Biochemist: Which surface of barley plastocyanin does this minibinder cover? Here are the sequences.

Target: QDVLLGANGGVLVFEPNDFSVKAGETITFKNNAGYPHNVVFDEDAVPSGVDVSKISQEEYLTAPGETFSVTLTVPGTYGFYCEPHAGAGMVGKVTVN

Starting binder: GSSRKRSRRDEKRYRRLRRLARRLARELPPEDREEYLRKAREIIENWLEGGISREEAVERLATLKERMARAAARRAAAQ

Backbone model:
Amino acid sequence: QDVLLGANGGVLVFEPNDFSVKAGETITFKNNAGYPHNVVFDEDAVPSGVDVSKISQEEYLTAPGETFSVTLTVPGTYGFYCEPHAGAGMVGKVTVN
Amino acid sequence: GSSRKRSRRDEKRYRRLRRLARRLARELPPEDREEYLRKAREIIENWLEGGISREEAVERLATLKERMARAAARRAAAQ
């Protein structure tokens, strides 16, 4: 599952921003436009027992084409956001089956 | 969170902001990097002292780099 960090033209969104993966499937976030970006999982919006510090990319991605990959294993719904752009609506949700 | 927990998280966020500033400086011509880093330090300290949010600090660091990059391009075009 590929996810753009910023859509073409510099729109501050994850693309897609609502999707599903199977447990163990790799999710790859790619720095596309409107950087810097990061990917922070919301500790109040993840399955019980998930340590968001182990799955988040808190360091900023600054260059086009930089990637962050993560594998989620606990089934459930995971909310995530871009710290500097959450106020602009750069938020997402992934459902792990 | 407690004051102690906020201080620890602030230390990690401070280091992350400094790394961001260094990465952005590398996108500028070498001769502009020290000025960028000096101004970036002021922005980050403003966040650390509670004067601006972390989101605002990141935005100012990015905007400063874009402004200095455009200024450098204009200088090169005027040569």
């Amino acid at each position: 599952q590929d996810v753009l960090l910023g859509a073409n033209g510099g729109v501050l969104v994850f693309e897609p921003n609502d999707f599903s993966v199977k447990a163990g499937e790799t999710i790859t976030f790619k720095n596309n436009a409107g950087y810097p970006h990061n990917v922070v999982f919301d500790e109040d919006a993840v399955p019980s027992g998930v340590d968001v510090s182990k799955i988040s990319q808190e360091e900023y991605l600054t260059a086009p084409g930089e990637t962050f990959s993560v594998t989620l294993t606990v089934p459930g719904t995971y909310g995530f956001y871009c710290e500097p752009h959450a106020g602009a609506g750069m938020v997402g949700k992934v459902t792990v089956n | 969170g407690s004051s102690r927990k906020r201080s620890r998280r602030d230390e990690k966020r401070y280091r992350r902001l400094r790394r961001l500033a260094r990465r952005l400086a590398r996108e500028l011509p070498p001769e502009d990097r020290e000025e960028y880093l000096r101004k970036a330090r002021e922005i980050i300290e403003n966040w650390l002292e509670g004067g601006i949010s972390r989101e605002e600090a990141v935005e100012r660091l990015a905007t400063l780099k874009e402004r200095m990059a455009r200024a450098a391009a204009r200088r090169a075009a005027a040569q």

Structural biologist: Its first and third helices lie across a patch made mostly of loops, where target Pro36, Tyr60 and Pro84 offer nonpolar surface beside the acidic Glu58, Glu59, Glu66 and Glu83. All structures and binding effects here are computed, not measured.

Biochemist: What does the binder make of p.Asp10Glu + p.Arg26Glu + p.Ile52Leu?

Structural biologist: They are predicted to be harmless but no help, so the start remains the running best. Positions 10 and 26 in the first helix and 52 in a loop have no stable hold on the target, before or after.

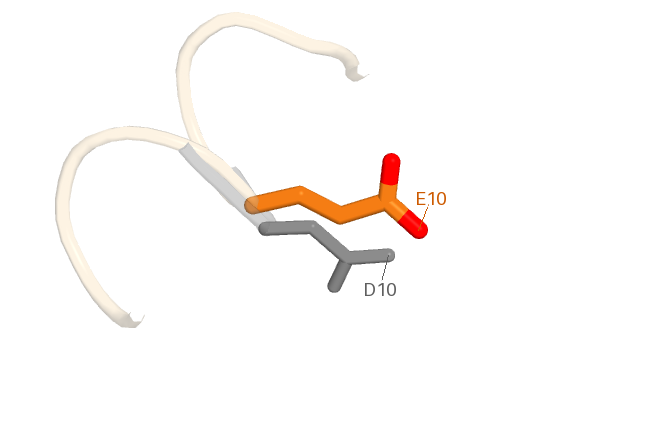
The p.Asp10Glu site, with the old side chain gray and the new one orange; target residues, otherwise blue, are too distant to draw. Each close-up shows one of several predicted models, with close polar atoms joined by dashes; a bond that most other predictions lack is treated as absent in the text.

Biochemist: What about p.Arg23Thr + p.Glu59Thr?

Structural biologist: That ranks worse. In the first helix, Arg23 hydrogen-bonds to target Thr62 and the Tyr60 backbone and forms a salt bridge with Glu66. Short, neutral threonine merely rests against Thr62, which probably explains the drop. Binder position 59, in the third helix, also loses a faint contact with target His85.

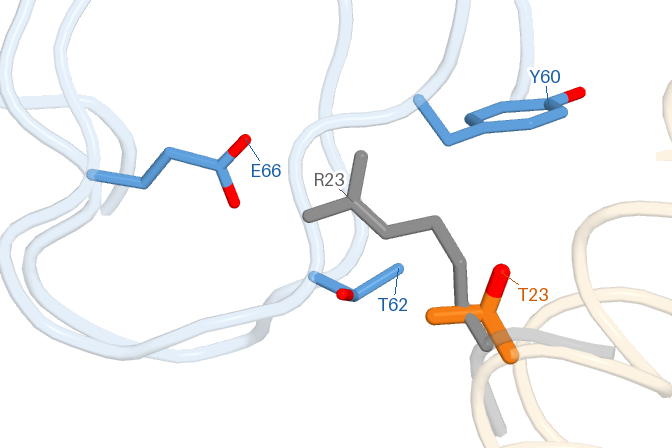
Mutation p.Arg23Thr beside target Tyr60, Thr62 and Glu66.

Biochemist: And p.Arg16Lys + p.Leu20Phe, both in the first helix?

Structural biologist: Predicted affinity decreases sharply, and the binder cannot be placed reliably. Arg16 normally pairs with target Glu58 and Glu59, while Leu20 nestles against target Pro36 and Tyr60. Lysine's shorter reach or phenylalanine's bulk could be responsible.

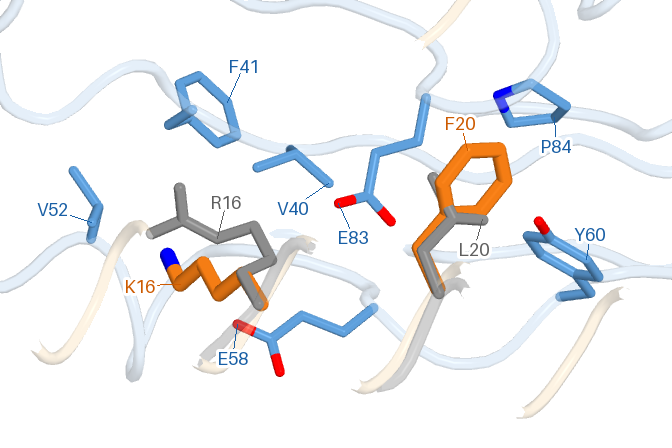
Mutations p.Arg16Lys + p.Leu20Phe, with target residues including Glu58, Tyr60 and Pro84.

Biochemist: How does p.Arg16His + p.Arg23Lys fare?

Structural biologist: It is predicted to bind more weakly. His16 still touches target Glu58 but loses arginine's salt bridges and backbone hydrogen bond. Lys23 keeps the links to target Glu66 and the Tyr60 backbone, so the short, mostly uncharged histidine is the likelier cause.

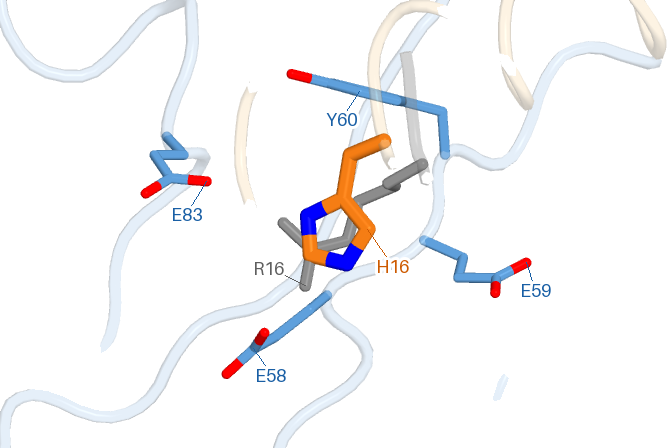
Mutation p.Arg16His near target Glu58, Glu59, Tyr60 and Glu83.

Biochemist: What happens with p.Arg16Gly + p.Arg54Leu?

Structural biologist: The pair is predicted to boost binding greatly and becomes the running best. In the third helix, Leu54 gives up arginine's salt bridge to target Glu83 but lies against both Glu83 and Pro84, while binder Arg13 takes over the bridge. Gly16 only grazes target Tyr60. Better nonpolar packing may outweigh the lost Arg16 contacts, though neither mutation is tested alone.

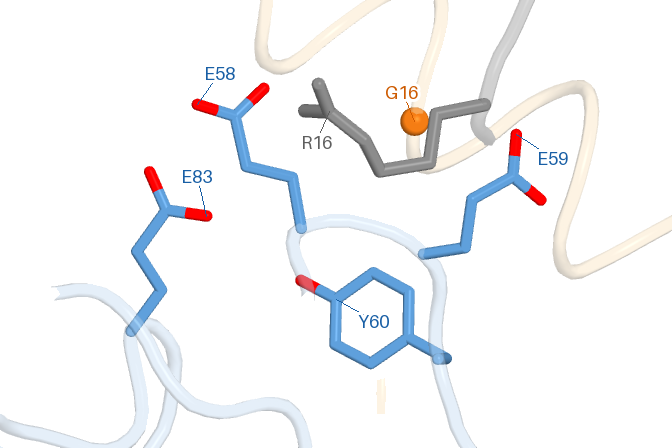
Mutation p.Arg16Gly near target Glu58, Glu59, Tyr60 and Glu83.

Biochemist: From there, what does p.Gly16Ile + p.Leu20Ile + p.Leu54Ile do?

Structural biologist: It ranks far worse, with no trustworthy binding arrangement. The replaced leucines cover target Pro36, Tyr60, Glu83 and Pro84. Isoleucine is similarly greasy but branches nearer the backbone, so its shape may fit poorly at any of these sites.

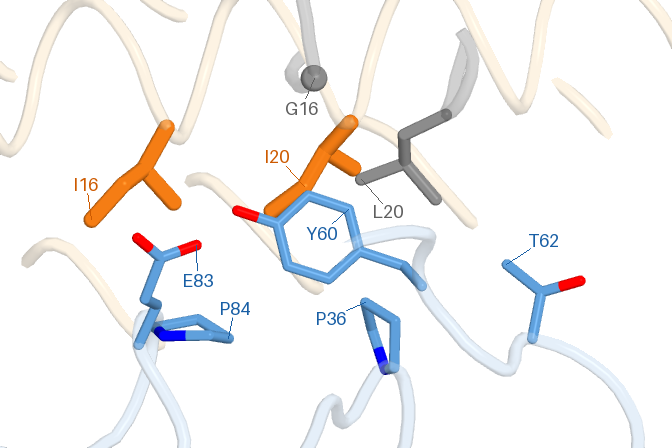
Mutations p.Gly16Ile + p.Leu20Ile, with target residues including Pro36, Tyr60 and Pro84.

Biochemist: And p.Lys12Ser + p.Glu55Tyr + p.Val58Phe?

Structural biologist: This is predicted to be very harmful, and no convincing complex emerges. In the running best, Lys12 pairs with target Glu58, Glu55 lies along target Pro84 and His85, and Val58 sits among target Pro36, Tyr60 and Pro84. The aromatic rings may crowd the third helix's contact face, while serine removes a charge.

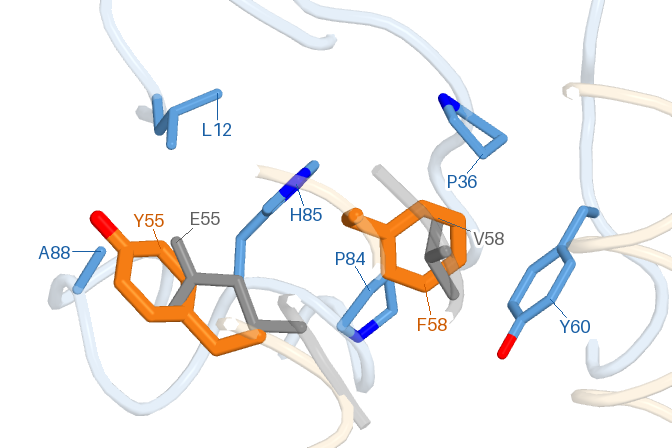
Mutations p.Glu55Tyr + p.Val58Phe, with target residues including Pro36, Tyr60, Pro84 and His85.

Biochemist: What of p.Arg19Phe + p.Leu20Thr + p.Val58Leu?

Structural biologist: Predicted affinity decreases steeply, leaving the binder's placement uncertain. Phenylalanine cannot replace Arg19's salt bridge to target Glu59, and both side chains that share target Pro36 and Tyr60 change shape. Any of these could matter.

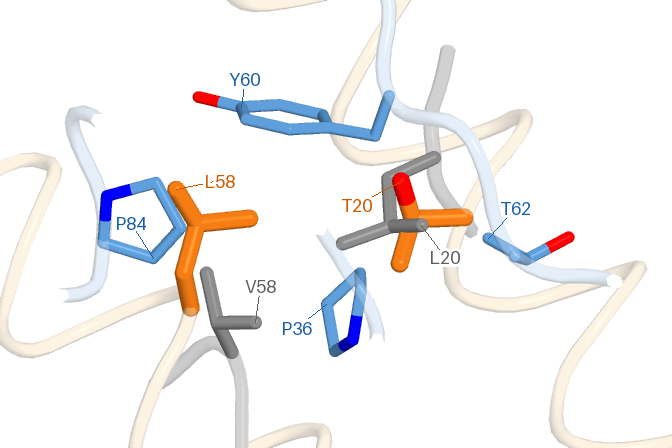
Mutations p.Leu20Thr + p.Val58Leu beside target Pro36, Tyr60, Thr62 and Pro84.

Biochemist: How about p.Arg8Ala + p.Tyr36Phe + p.Glu55His?

Structural biologist: That trial ranks about level and is not kept. Binder positions 8 and 36, in the first and second helices, make no lasting target contact. His55 meets target Pro84 and His85 as glutamate does, suggesting that negative charge is dispensable there.

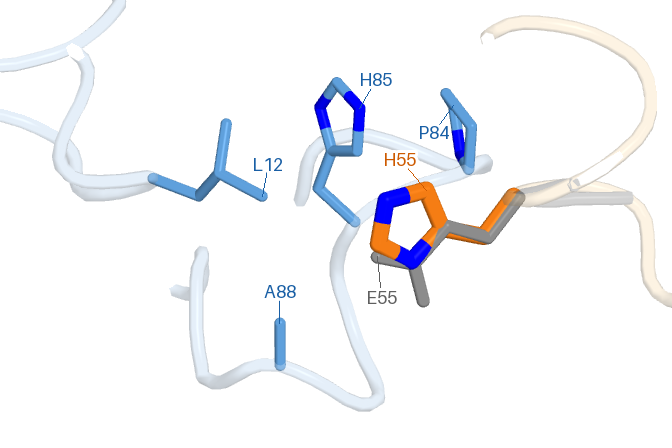
Mutation p.Glu55His beside target Leu12, Pro84, His85 and Ala88.

Biochemist: What comes of p.Gly16Met + p.Leu24Ser?

Structural biologist: Predicted affinity is essentially unchanged, so the running best stands. Met16 reaches target Glu58, Glu59 and Tyr60, but Ser24, farther along the helix, loses leucine's contact with target Thr62, and the third helix sheds some packing. Gains and losses may cancel.

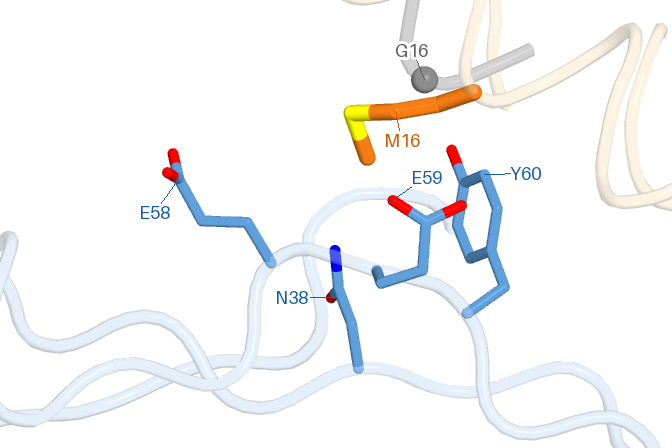
Mutation p.Gly16Met near target Asn38, Glu58, Glu59 and Tyr60.

Biochemist: And p.Arg13Asn + p.Val58Met?

Structural biologist: They are predicted to diminish binding severely, with no dependable structure to inspect. Asparagine cannot keep Arg13's salt bridge to target Glu83, and methionine may be too long for valine's niche among target Pro36, Tyr60 and Pro84.

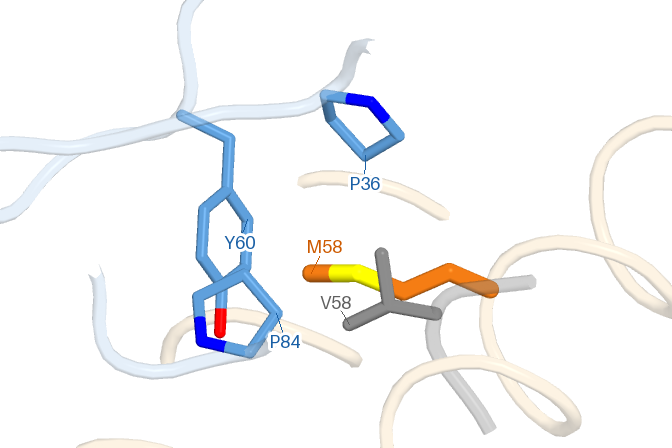
Mutation p.Val58Met beside target Pro36, Tyr60 and Pro84.

Biochemist: Where does p.Lys12Asn + p.Leu54Phe land?

Structural biologist: It ranks far worse, and its docking is unresolved. The charge that pairs with target Glu58 disappears, and a rigid ring replaces leucine against target Glu83 and Pro84. Crowding is plausible, but the two effects cannot be separated.

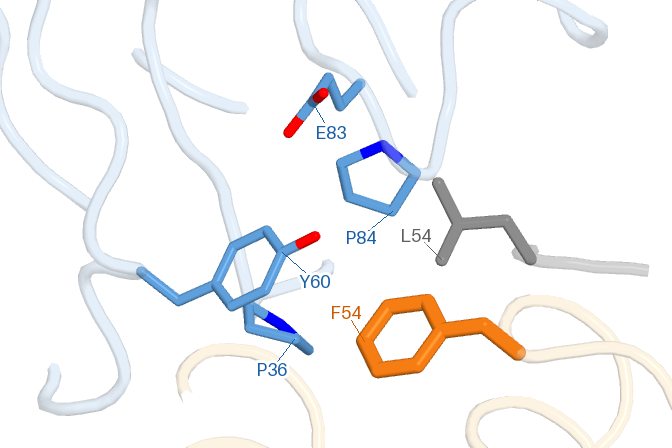
Mutation p.Leu54Phe beside target Pro36, Tyr60, Glu83 and Pro84.

Biochemist: What about p.Arg23Lys + p.Glu59Asp?

Structural biologist: This design is predicted to bind more tightly and becomes the running best. Lys23 keeps the salt bridge to target Glu66 and hydrogen-bonds to the Tyr60 backbone instead of Thr62. Binder Asp59 touches and hydrogen-bonds to target Tyr35, whereas the glutamate has no consistent partner. The shorter acid may position its carboxylate better, although either mutation could contribute.

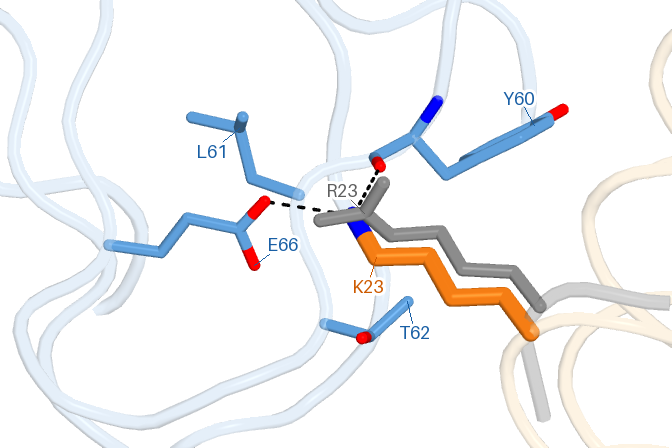
Mutation p.Arg23Lys beside target Tyr60, Leu61, Thr62 and Glu66.

Biochemist: How does p.Glu27Ser + p.Asp59Tyr compare?

Structural biologist: It is predicted to be harmless, without a gain, and is not carried forward. Binder position 27, in the first helix, loses its hydrogen bond to target Thr62, and position 59 loses hold of target Tyr35. The contacts do not explain the tie, which cautions against crediting Asp59 alone for the previous result.

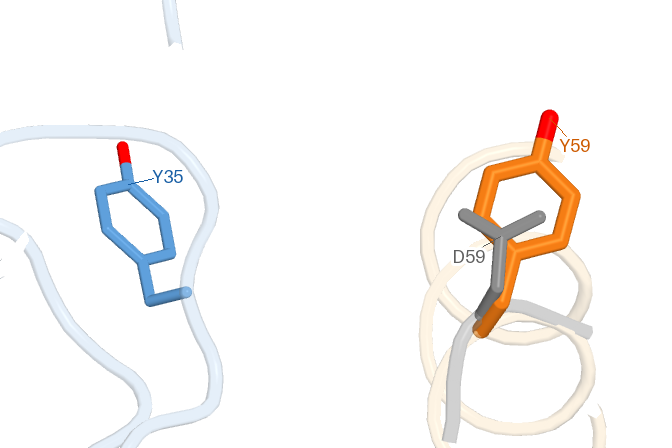
Mutation p.Asp59Tyr near target Tyr35.

Biochemist: And p.Lys23Ser + p.Glu27Gln + p.Glu55Ile?

Structural biologist: That variant is predicted to bind far more weakly. Ser23 hydrogen-bonds to target Thr62 but loses Glu66 and the Tyr60 backbone. Gln27 still bonds to target Thr62, and Ile55 still touches target His85, so suspicion falls on serine, as it does on threonine at this position. However, binder Lys12 and Arg13 also lose their salt bridges.

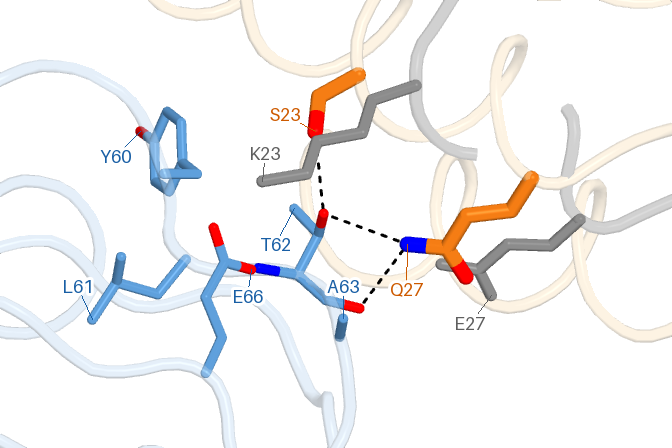
Mutations p.Lys23Ser + p.Glu27Gln, with target residues including Tyr60, Thr62 and Glu66.

Biochemist: What happens with p.Gly16Arg + p.Glu49Asp + p.Thr63Ile?

Structural biologist: Predicted affinity increases, making this the running best. Where glycine only brushes target Tyr60, Arg16 lies against it, hydrogen-bonds to the Glu58 backbone and forms salt bridges with target Glu58, Glu59 and Glu83, while binder Lys12 loses its bridge. Asp49 in the second helix has no stable target contact, and Ile63 in the third just skims target Tyr35. Arginine's match to the acidic cluster is the likeliest cause, which suggests that the earlier gain comes from Leu54 rather than Gly16.

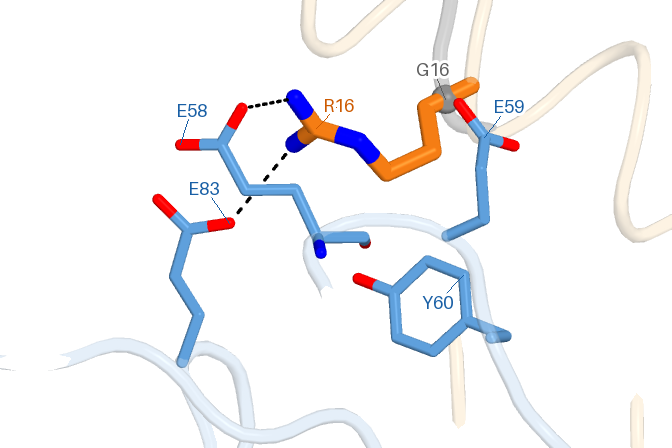
Mutation p.Gly16Arg near target Glu58, Glu59, Tyr60 and Glu83.

Biochemist: Which design is best overall?

Structural biologist: That one, which ranks far better than the start. With Arg16 restored, it carries p.Arg23Lys + p.Glu49Asp + p.Arg54Leu + p.Glu59Asp + p.Thr63Ile.

Final binder: GSSRKRSRRDEKRYRRLRRLARKLARELPPEDREEYLRKAREIIENWLDGGISLEEAVDRLAILKERMARAAARRAAAQ

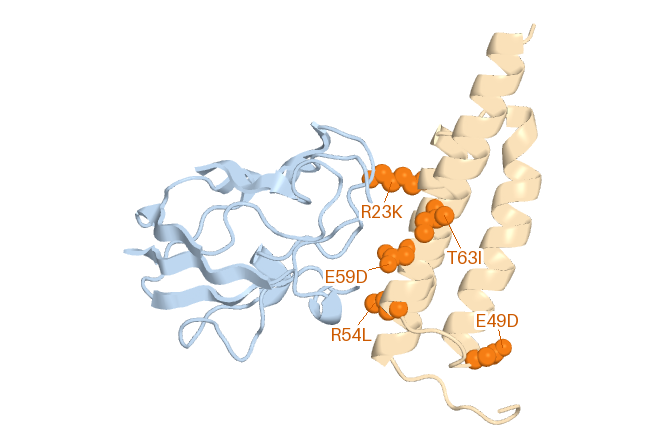
The final complex, with the target pale blue, the binder pale orange and side chains that differ from the start as orange spheres.

Biochemist: So what does this target want from a binder?

Structural biologist: The predictions favor a closely fitted aliphatic center, with binder Leu20, Leu54 and Val58 covering target Pro36, Tyr60 and Pro84. Every trial that replaces one of these ranks far worse, though always alongside other mutations, so extra bulk or altered branching looks risky.

Around that center, they favor long, positive side chains: Arg13, Arg16 and Arg19 facing target Glu58, Glu59 and Glu83, and lysine or arginine at position 23 reaching target Glu66. Short, neutral residues at 23 are best avoided. Binder Glu27 and Asp59 add hydrogen bonds that appear dispensable, and position 55 accepts histidine as well as glutamate, so these edge positions seem to allow more freedom than the center.